An arginine on a helix of the target, a carbonic anhydrase from Aerococcaceae, was the most distinctive residue of the site, offering both a charged tip and a long aliphatic stem. The rest of the site was mostly helical, with hydrophobic side chains set among polar ones and loops alongside. The binder was a nanobody. No experimental measurement entered this account; every structure and every effect was computed.

Target sequence: MKNLYKALKQFKKQDYKENKDLYESLSEIQTPHTLFVGCSDSRVSPERLLQAYPGEIFHIRNIANIVPPAGQSVKYASTTSAIEYAVEVLNVKNIIICGHSNCGGCAASINPPENIEELPYTSIWISQLESLRQQVSKELPDEDMTVKANRLEKLNVIQQLSNLMTYENIRDRVEKNQITLNGWHYSIGDGVISIFNEEENEFIEL

Starting nanobody: QVQLVESGGGLVQVGGSLRLSCVVSGSFDVWPAEGWYRQAPGKRREMVADIFAGDDTLYAGSVKGRFTISRDNAKKTSYLQMNNVKPEDTGVYYCRLYILGGYWGQGTQVTVSS

Modelled complex:
């Protein structure tokens, strides 16, 4: 705790003081340009990745960067209310689904840990990946778990893009060219972003 | 390059049944969510049924309990089973994929007669 309190004092003395006009302009309004749907993984830092200041990025952060489909929006209201707010209230221009390498949620779906029964809420949440897990197991029956998890990470991003399109307000804005939907995979160890190209049906390094 | 072709429309009597099919040409790493829509003359296109990953479904209130959506991914085909049809079910029925690019089929006419 002492180190975290020191960081708060340092924030006031440096970042706040140096950017005071920015923070004052944000005191009553935010106008983010992007909704970033990322994993809770501590290695994924959207502001650092995008070189963004406060007020630019609206966040959804959950295990395995999941967007529930519209048919399950009430069940997962914490995530789906954030989507609604970003789209209807804040009018973001970009939505990014950012998967990443070494994803714990994807790995746990492929190879559940022995203590999974002690994690009832995590189990419910990652069960949304079950159809993709079955697909990976069928496509890659002889591959090791690392290869399977890597495949699942990328398929997951594609599924979440489709899930976004199940929301009528998002579909309408995409069709009117008012919002972009973007699928990324972040290779943490390499610092490399790959972008899903729907026409080529593949992830292409940036 | 992605094309959707609806079939199975036609004339059906009130209280009868009809099965619509949507065949998708194209290749996907992940099979997208799919929807069926309809458009009555002079009205806007409305959602009828959606099917999601894991085969979860969502229905418009006007068709719930009467219509069933299903799919066979090996055949790249979705189905809309229409039972106990009513005059208000008359219209052009469309399938769509929920992916970037917004793909629709050409539509198939359903006419409910007394």
């Amino acid at each position: 705790m002492k180190n975290l309190y020191k960081a708060l004092k340092q924030f006031k003395k440096q970042d706040y003081k140096e950017n005071k006009d920015l923070y004052e302009s944000l005191s009553e309004i935010q106008t983010p340009h992007t909704l970033f749907v990322g994993c809770s993984d501590s290695r994924v830092s959207p502001e650092r990745l995008l070189q963004a200041y406060p007020g630019e990025i609206f966040h959804i952060r959950n295990i395995a960067n999941i967007v529930p489909p519209a048919g399950q929006s009430v069940k997962y209201a914490s995530t789906t209310s954030a989507i609604e707010y970003a789209v209807e209230v804040l009018n973001v221009k970009n939505i990014i689904i950012c998967g990443h390498s070494n994803c714990g949620g994807c790995a746990a779906s492929i190879n559940p840990p022995e203590n999974i029964e002690e994690l009832p809420y995590t189990s419910i949440w990652i069960s949304q990946l079950e159809s993709l897990r079955q697909q990976v197991s069928k496509e890659l029956p002889d591959e090791d778990m690392t290869v399977k998890a890597n495949r699942l990470e990328k398929l997951n991003v594609i599924q979440q893009l489709s899930n976004l399109m199940t929301y009528e307000n998002i579909r309408d804005r995409v069709e009117k060219n008012q919002i972009t939907l973007n699928g990324w995979h972040y290779s943490i160890g390499d610092g490399v972003i790959s972008i899903f190209n729907e026409e080529e049906n593949e992830f292409i390094e940036l | 390059q992605v094309q959707l072709v609806e079939s199975g429309g036609g004339l059906v009597q009130v209280g009868g049944s009809l099965r619509l099919s949507c065949v998708v040409s194209g290749s996907f790493d992940v099979w997208p969510a799919e929807g069926w829509y309809r458009q009555a003359p002079g009205k806007r296109r409305e959602m009828v049924a959606d099917i999601f990953a894991g085969d979860d479904t969502l229905y418009a209130g006007s068709v719930k309990g009467r219509f069933t959506i299903s799919r066979d991914n090996a055949k790249k085909t979705s189905y809309l089973q229409m039972n106990n049809v009513k005059p208000e079910d008359t219209g052009v029925y469309y399938c769509r994929l929920y992916i970037l690019g917004g793909y629709w089929g050409q539509g198939t006419q359903v006419t409910v007669s007394s």

Numbering ran sequentially along each chain and followed no antibody scheme. At the start, the nanobody's CDR1 lay against target Gln135, Leu155 and Ile158, its CDR2 met the loop around target Gly71, and its CDR3 reached Met165, Glu198 and the arginine, Arg171. Each variant was made from and compared with the best design so far, called the reference.

## Position 30, isoleucine

The CDR1 mutation p.Val30Ile was predicted to be severely damaging. Val30 had nestled among target Leu132, Leu155, Ile158 and Gln159, whereas the variant could not be placed reliably on the target. Isoleucine adds only one carbon, which suggested a pocket that valine already filled. Valine stayed.

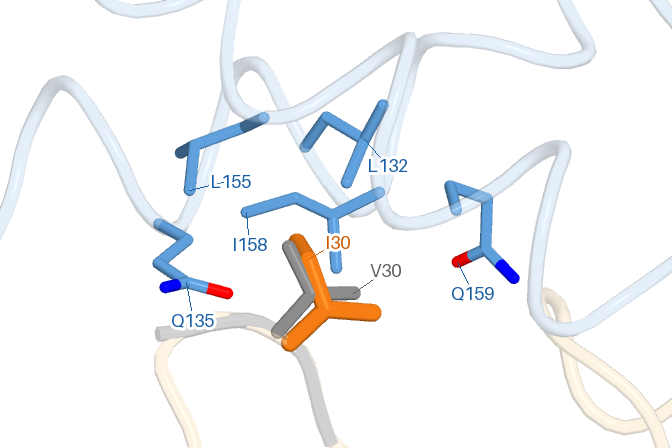
The p.Val30Ile site, with the old side chain gray, the new one orange, and target residues including Leu132, Leu155 and Ile158 blue. Throughout, dashed lines are the polar contacts of just the one model drawn; a bond that most other predictions lack is treated as absent in the text.

## Position 100, tyrosine

With p.Leu100Tyr in CDR3, predicted binding was essentially unchanged. Tyrosine preserved the packing against target Leu181 and Glu198 and also reached Val174, but leucine's backbone hydrogen bond to Glu198 disappeared. Gain and loss may have cancelled, and the reference kept leucine.

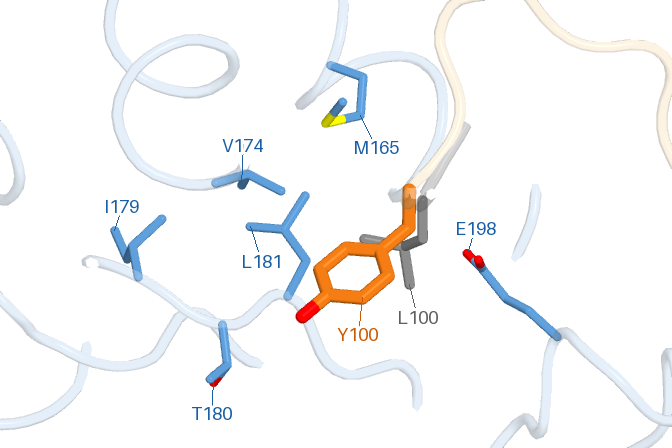
Mutation p.Leu100Tyr beside target Val174, Leu181 and Glu198.

## Position 28, histidine

The p.Phe28His variant was a far poorer predicted binder and was discarded. Phe28 had only grazed target Asn201, yet histidine left the complex without a dependable model. So slight a contact did not explain the loss; perhaps the hydrophobic ring had supported the shape of CDR1 itself.

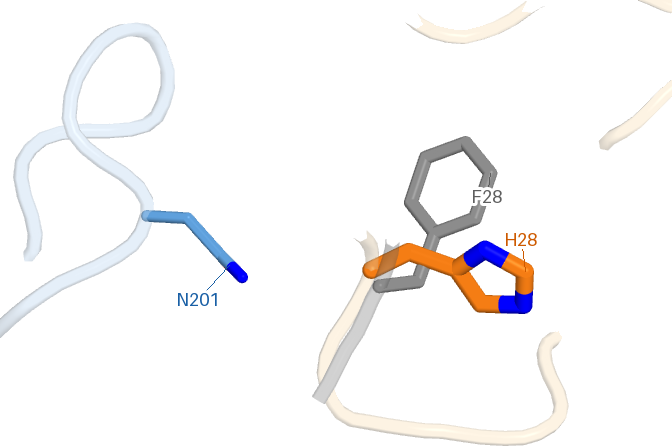
Mutation p.Phe28His with target Asn201.

## Position 29, glycine

The neighbouring mutation, p.Asp29Gly, was expected to enhance affinity, and this variant became the reference. Aspartate had formed a salt bridge with target Arg151, a hydrogen bond to Asn201 and a backbone hydrogen bond to Gln135. Glycine gave up the salt bridge but bonded to both Gln135 and Asn201 through its backbone. Elsewhere, binder Arg96 gained packing against target Arg171, and binder Ile99 against Glu198. Glycine's conformational freedom may have let the nanobody settle more closely.

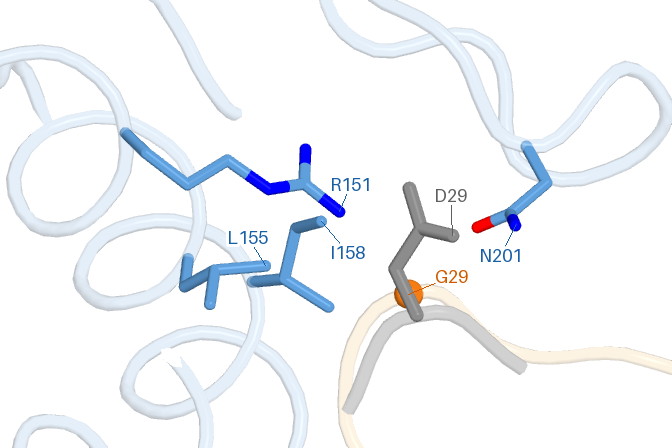
Mutation p.Asp29Gly among target Arg151, Leu155, Ile158 and Asn201.

## Position 54, aspartate

Predicted binding was reduced by p.Gly54Asp in CDR2, so glycine remained. Glycine had brushed target Ser131, and aspartate made similarly faint contact with Gln72. These contacts offered little explanation, though an unpaired charge or a less flexible loop could have been costly.

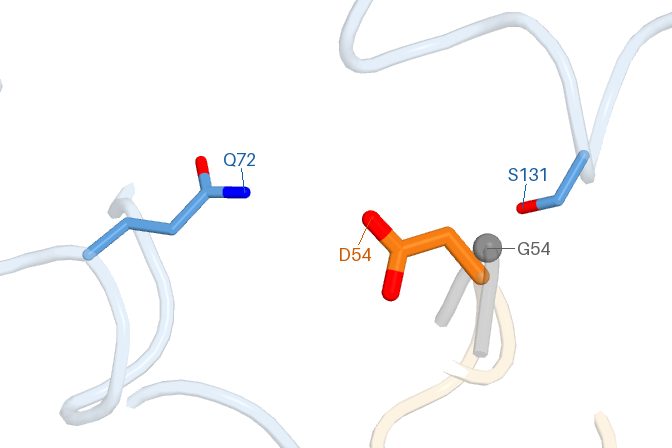
Target Gln72 and Ser131 near the binder's p.Gly54Asp.

## Position 100, tryptophan

Back in CDR3, p.Leu100Trp was expected to hurt and was not kept. Tryptophan still lay against target Leu181 and Glu198, but Glu198 lost its hydrogen bonds to the backbone of binder residues 100 and 101, along with its packing against Ile99. Since tyrosine had shed the first of these bonds without net cost, the wider disturbance from the bulkier indole seemed the likelier cause.

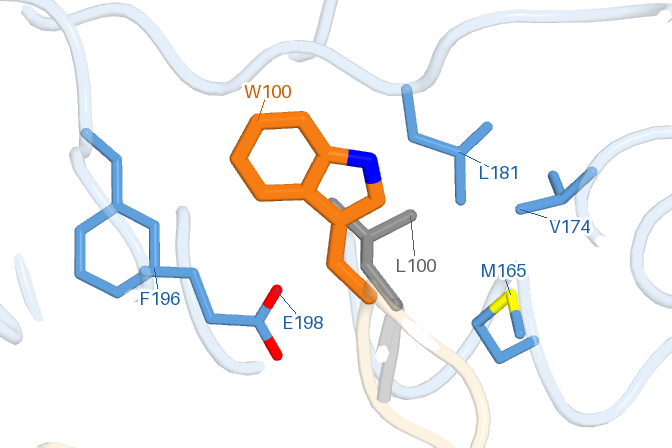
Mutation p.Leu100Trp with target Leu181, Phe196 and Glu198.

## Position 98, tryptophan

The CDR3 mutation p.Tyr98Trp was expected to reduce affinity sharply. Tyr98 had rested on target Met165, Thr166 and Arg171 while its backbone hydrogen-bonded to Ser162. No trustworthy arrangement emerged for the variant, possibly because the fused rings could not fit the same space. Tyrosine was retained.

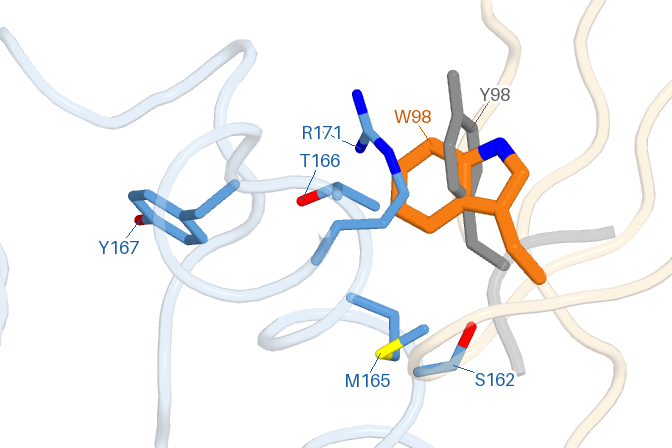
The p.Tyr98Trp variant laid onto the reference pose, with target Ser162, Met165, Thr166 and Arg171.

## Position 53, asparagine

In CDR2, p.Ala53Asn gave a poorer predicted binder, which was set aside. Asparagine kept alanine's packing against target Gln159 and added a hydrogen bond to it, but binder Gly101 lost its backbone bond to target Glu198. Making room for the larger side chain may have shifted the nanobody.

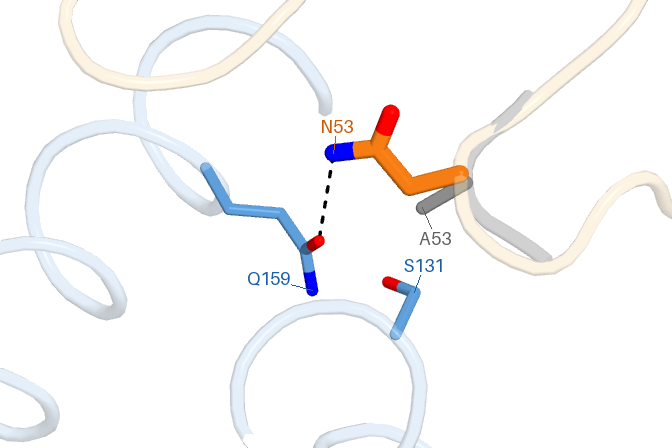
Mutation p.Ala53Asn near target Ser131 and Gln159.

## Position 29, tyrosine

Against the glycine-bearing reference, p.Gly29Tyr was predicted to be damaging. Tyrosine kept the backbone bond to target Gln135, packed against Ile158, Asn201 and Glu202, and hydrogen-bonded to the backbone of Asn201. However, binder Ile99 and Gly101 lost their contacts with target Glu198. As with aspartate, a side chain here appeared to compromise the seating of CDR3, and glycine was kept.

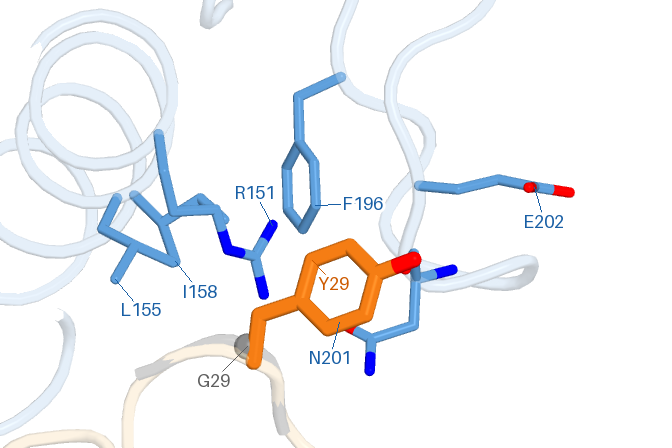
Mutation p.Gly29Tyr among target Ile158, Asn201 and Glu202.

## Position 58, tyrosine

The CDR2 mutation p.Leu58Tyr was predicted to be advantageous and was carried forward. In the reference, leucine only skimmed target Gly71; tyrosine packed against it, although binder Ile99 lost its contact with target Glu198. Glycine leaves the main chain exposed, and a flat ring probably covered that surface better than a shorter, branched side chain.

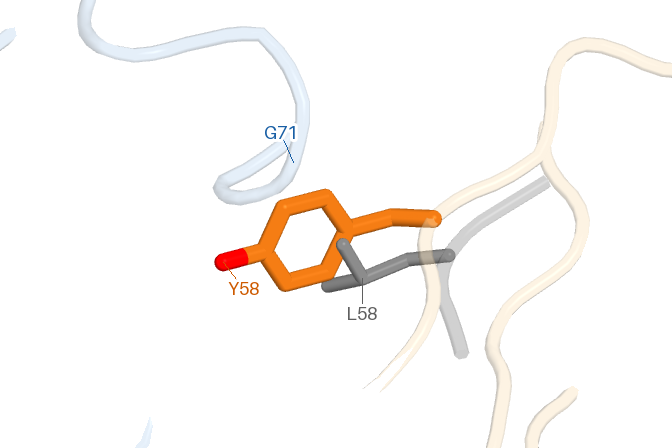
Mutation p.Leu58Tyr with target Gly71.

## Position 32, arginine

Predicted binding was greatly reduced by p.Pro32Arg in CDR1. Proline had made only marginal contact with target Ser162, and the variant's position on the target was uncertain. The contacts gave no clear cause: the loop may have needed proline's rigidity, or lacked room for a long, charged side chain. Proline stayed.

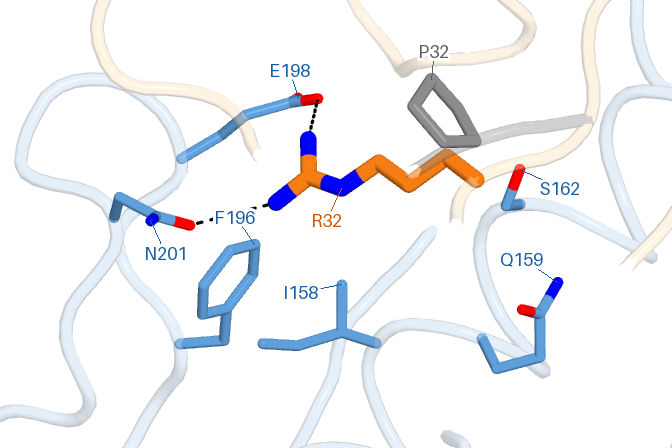
Mutation p.Pro32Arg with target Ile158, Ser162, Phe196 and Glu198.

## Position 52, tyrosine

The p.Phe52Tyr variant was a better predicted binder and became the reference. This CDR2 ring still packed against target Pro69, Gly71 and Thr166, while its new hydroxyl hydrogen-bonded to the backbone of Gly71. The benefit plausibly came from adding a polar bond without sacrificing existing packing.

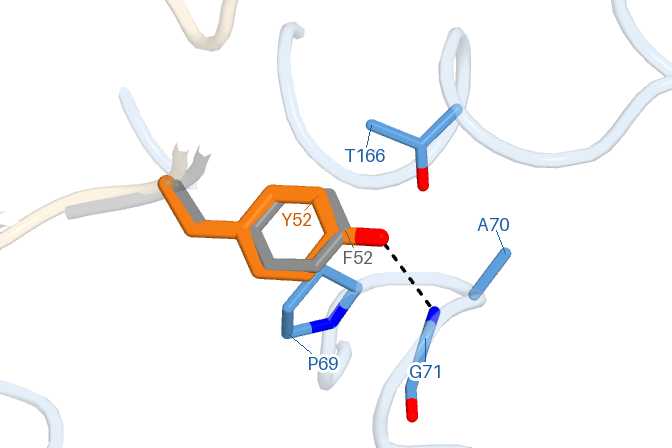
Target Pro69, Ala70, Gly71 and Thr166 around the binder's p.Phe52Tyr.

## Position 53, serine

Next door, p.Ala53Ser was predicted to be tolerated, with no clear gain, and alanine remained. Serine exchanged packing against target Gln159 for hydrogen bonds to Ser131 and Gln159, which may only have repaid the cost of removing water from these groups. Together with asparagine, it suggested that small size mattered more here than hydrogen bonding.

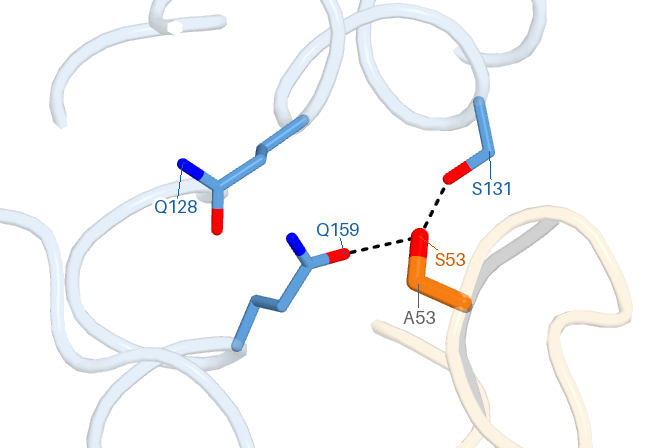
Mutation p.Ala53Ser near target Gln128, Ser131 and Gln159.

## Position 98, leucine

In CDR3, p.Tyr98Leu was expected to hurt badly and was rejected. Leucine retained the backbone bond to target Ser162 and still touched Met165, Thr166 and Arg171, so the contact partners did not account for the drop. With tryptophan also strongly disfavored, the site seemed to require tyrosine's particular size and flat shape.

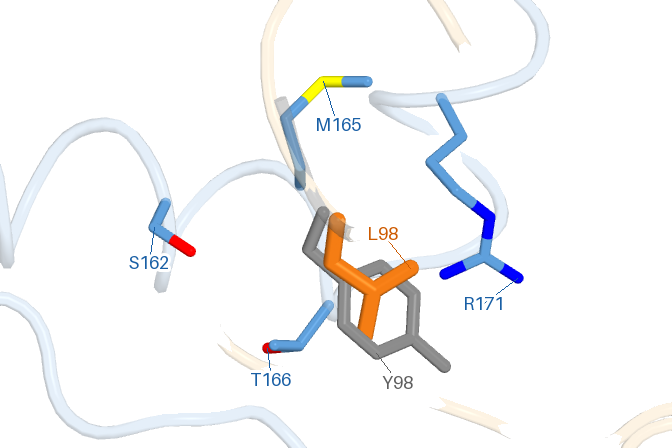
Mutation p.Tyr98Leu beside target Ser162, Met165, Thr166 and Arg171.

## Position 96, serine

After p.Arg96Ser in CDR3, predicted binding was about the same. Arginine had formed a salt bridge with target Glu175 but also packed against the like-charged Arg171. Serine hydrogen-bonded to Arg171 instead, while binder Trp104 gained packing against that residue and binder Ile99 against target Glu198. These contacts and the relief of repulsion may have offset the lost salt bridge. The reference kept arginine.

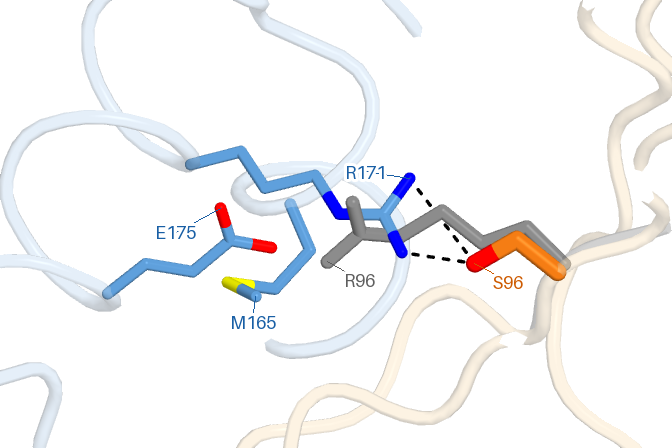
Mutation p.Arg96Ser with target Met165, Arg171 and Glu175.

## Position 103, leucine

The mutation p.Tyr103Leu was expected neither to help nor to hurt, and it was not adopted. Neither side chain at this CDR3 position made lasting contact with the target, which was consistent with the neutral outcome.

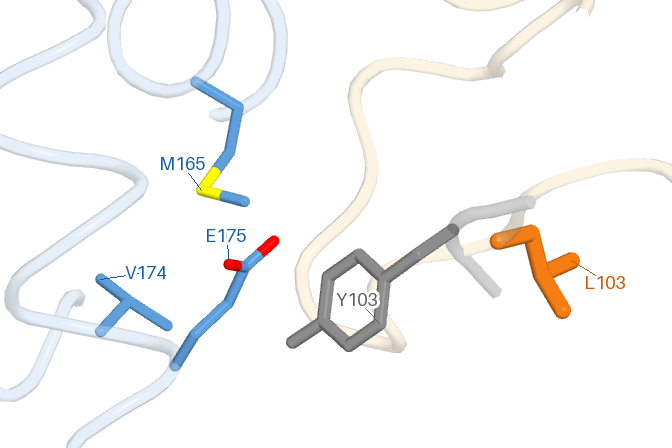
Mutation p.Tyr103Leu with target Met165, Val174 and Glu175.

## What the predictions favored

The best design carried p.Asp29Gly/p.Phe52Tyr/p.Leu58Tyr. It was a far better predicted binder than the starting nanobody, and its interface was modelled with confidence.

Final nanobody: QVQLVESGGGLVQVGGSLRLSCVVSGSFGVWPAEGWYRQAPGKRREMVADIYAGDDTYYAGSVKGRFTISRDNAKKTSYLQMNNVKPEDTGVYYCRLYILGGYWGQGTQVTVSS

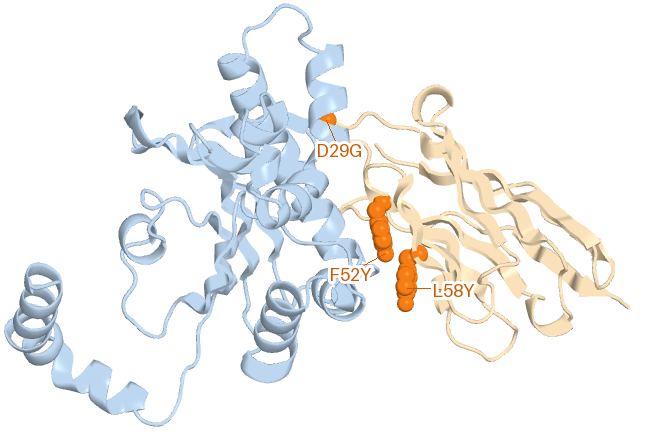
The whole final complex, with the target pale blue, the binder pale orange and the side chains that differ from the start as orange spheres.

The predictions favored two closely fitted binder residues: Val30 in the largely hydrophobic patch of target Leu132, Leu155 and Ile158, and Tyr98 against target Met165, Thr166 and Arg171. The target loop around Gly71 was best served by tyrosines at binder positions 52 and 58, both packing against it and the first bonding to its backbone. Hydrogen bonds from binder Ala33, Tyr37 and Asp56 to target Ser162, Arg171 and Gln72, respectively, also persisted, though these positions were never varied.

Elsewhere in the binder, the predictions preferred glycine at 29 and 54, a small residue at 53, and leucine or tyrosine at 100, while 96 accepted arginine or serine and 103 tyrosine or leucine. They argued for leaving Phe28 and Pro32 alone despite their faint contacts. They also warned against extra bulk at 29, 30, 53 and 98, leucine at 98 and tryptophan at 100, and against new local contacts that came at the expense of the bond between binder Gly101 and target Glu198.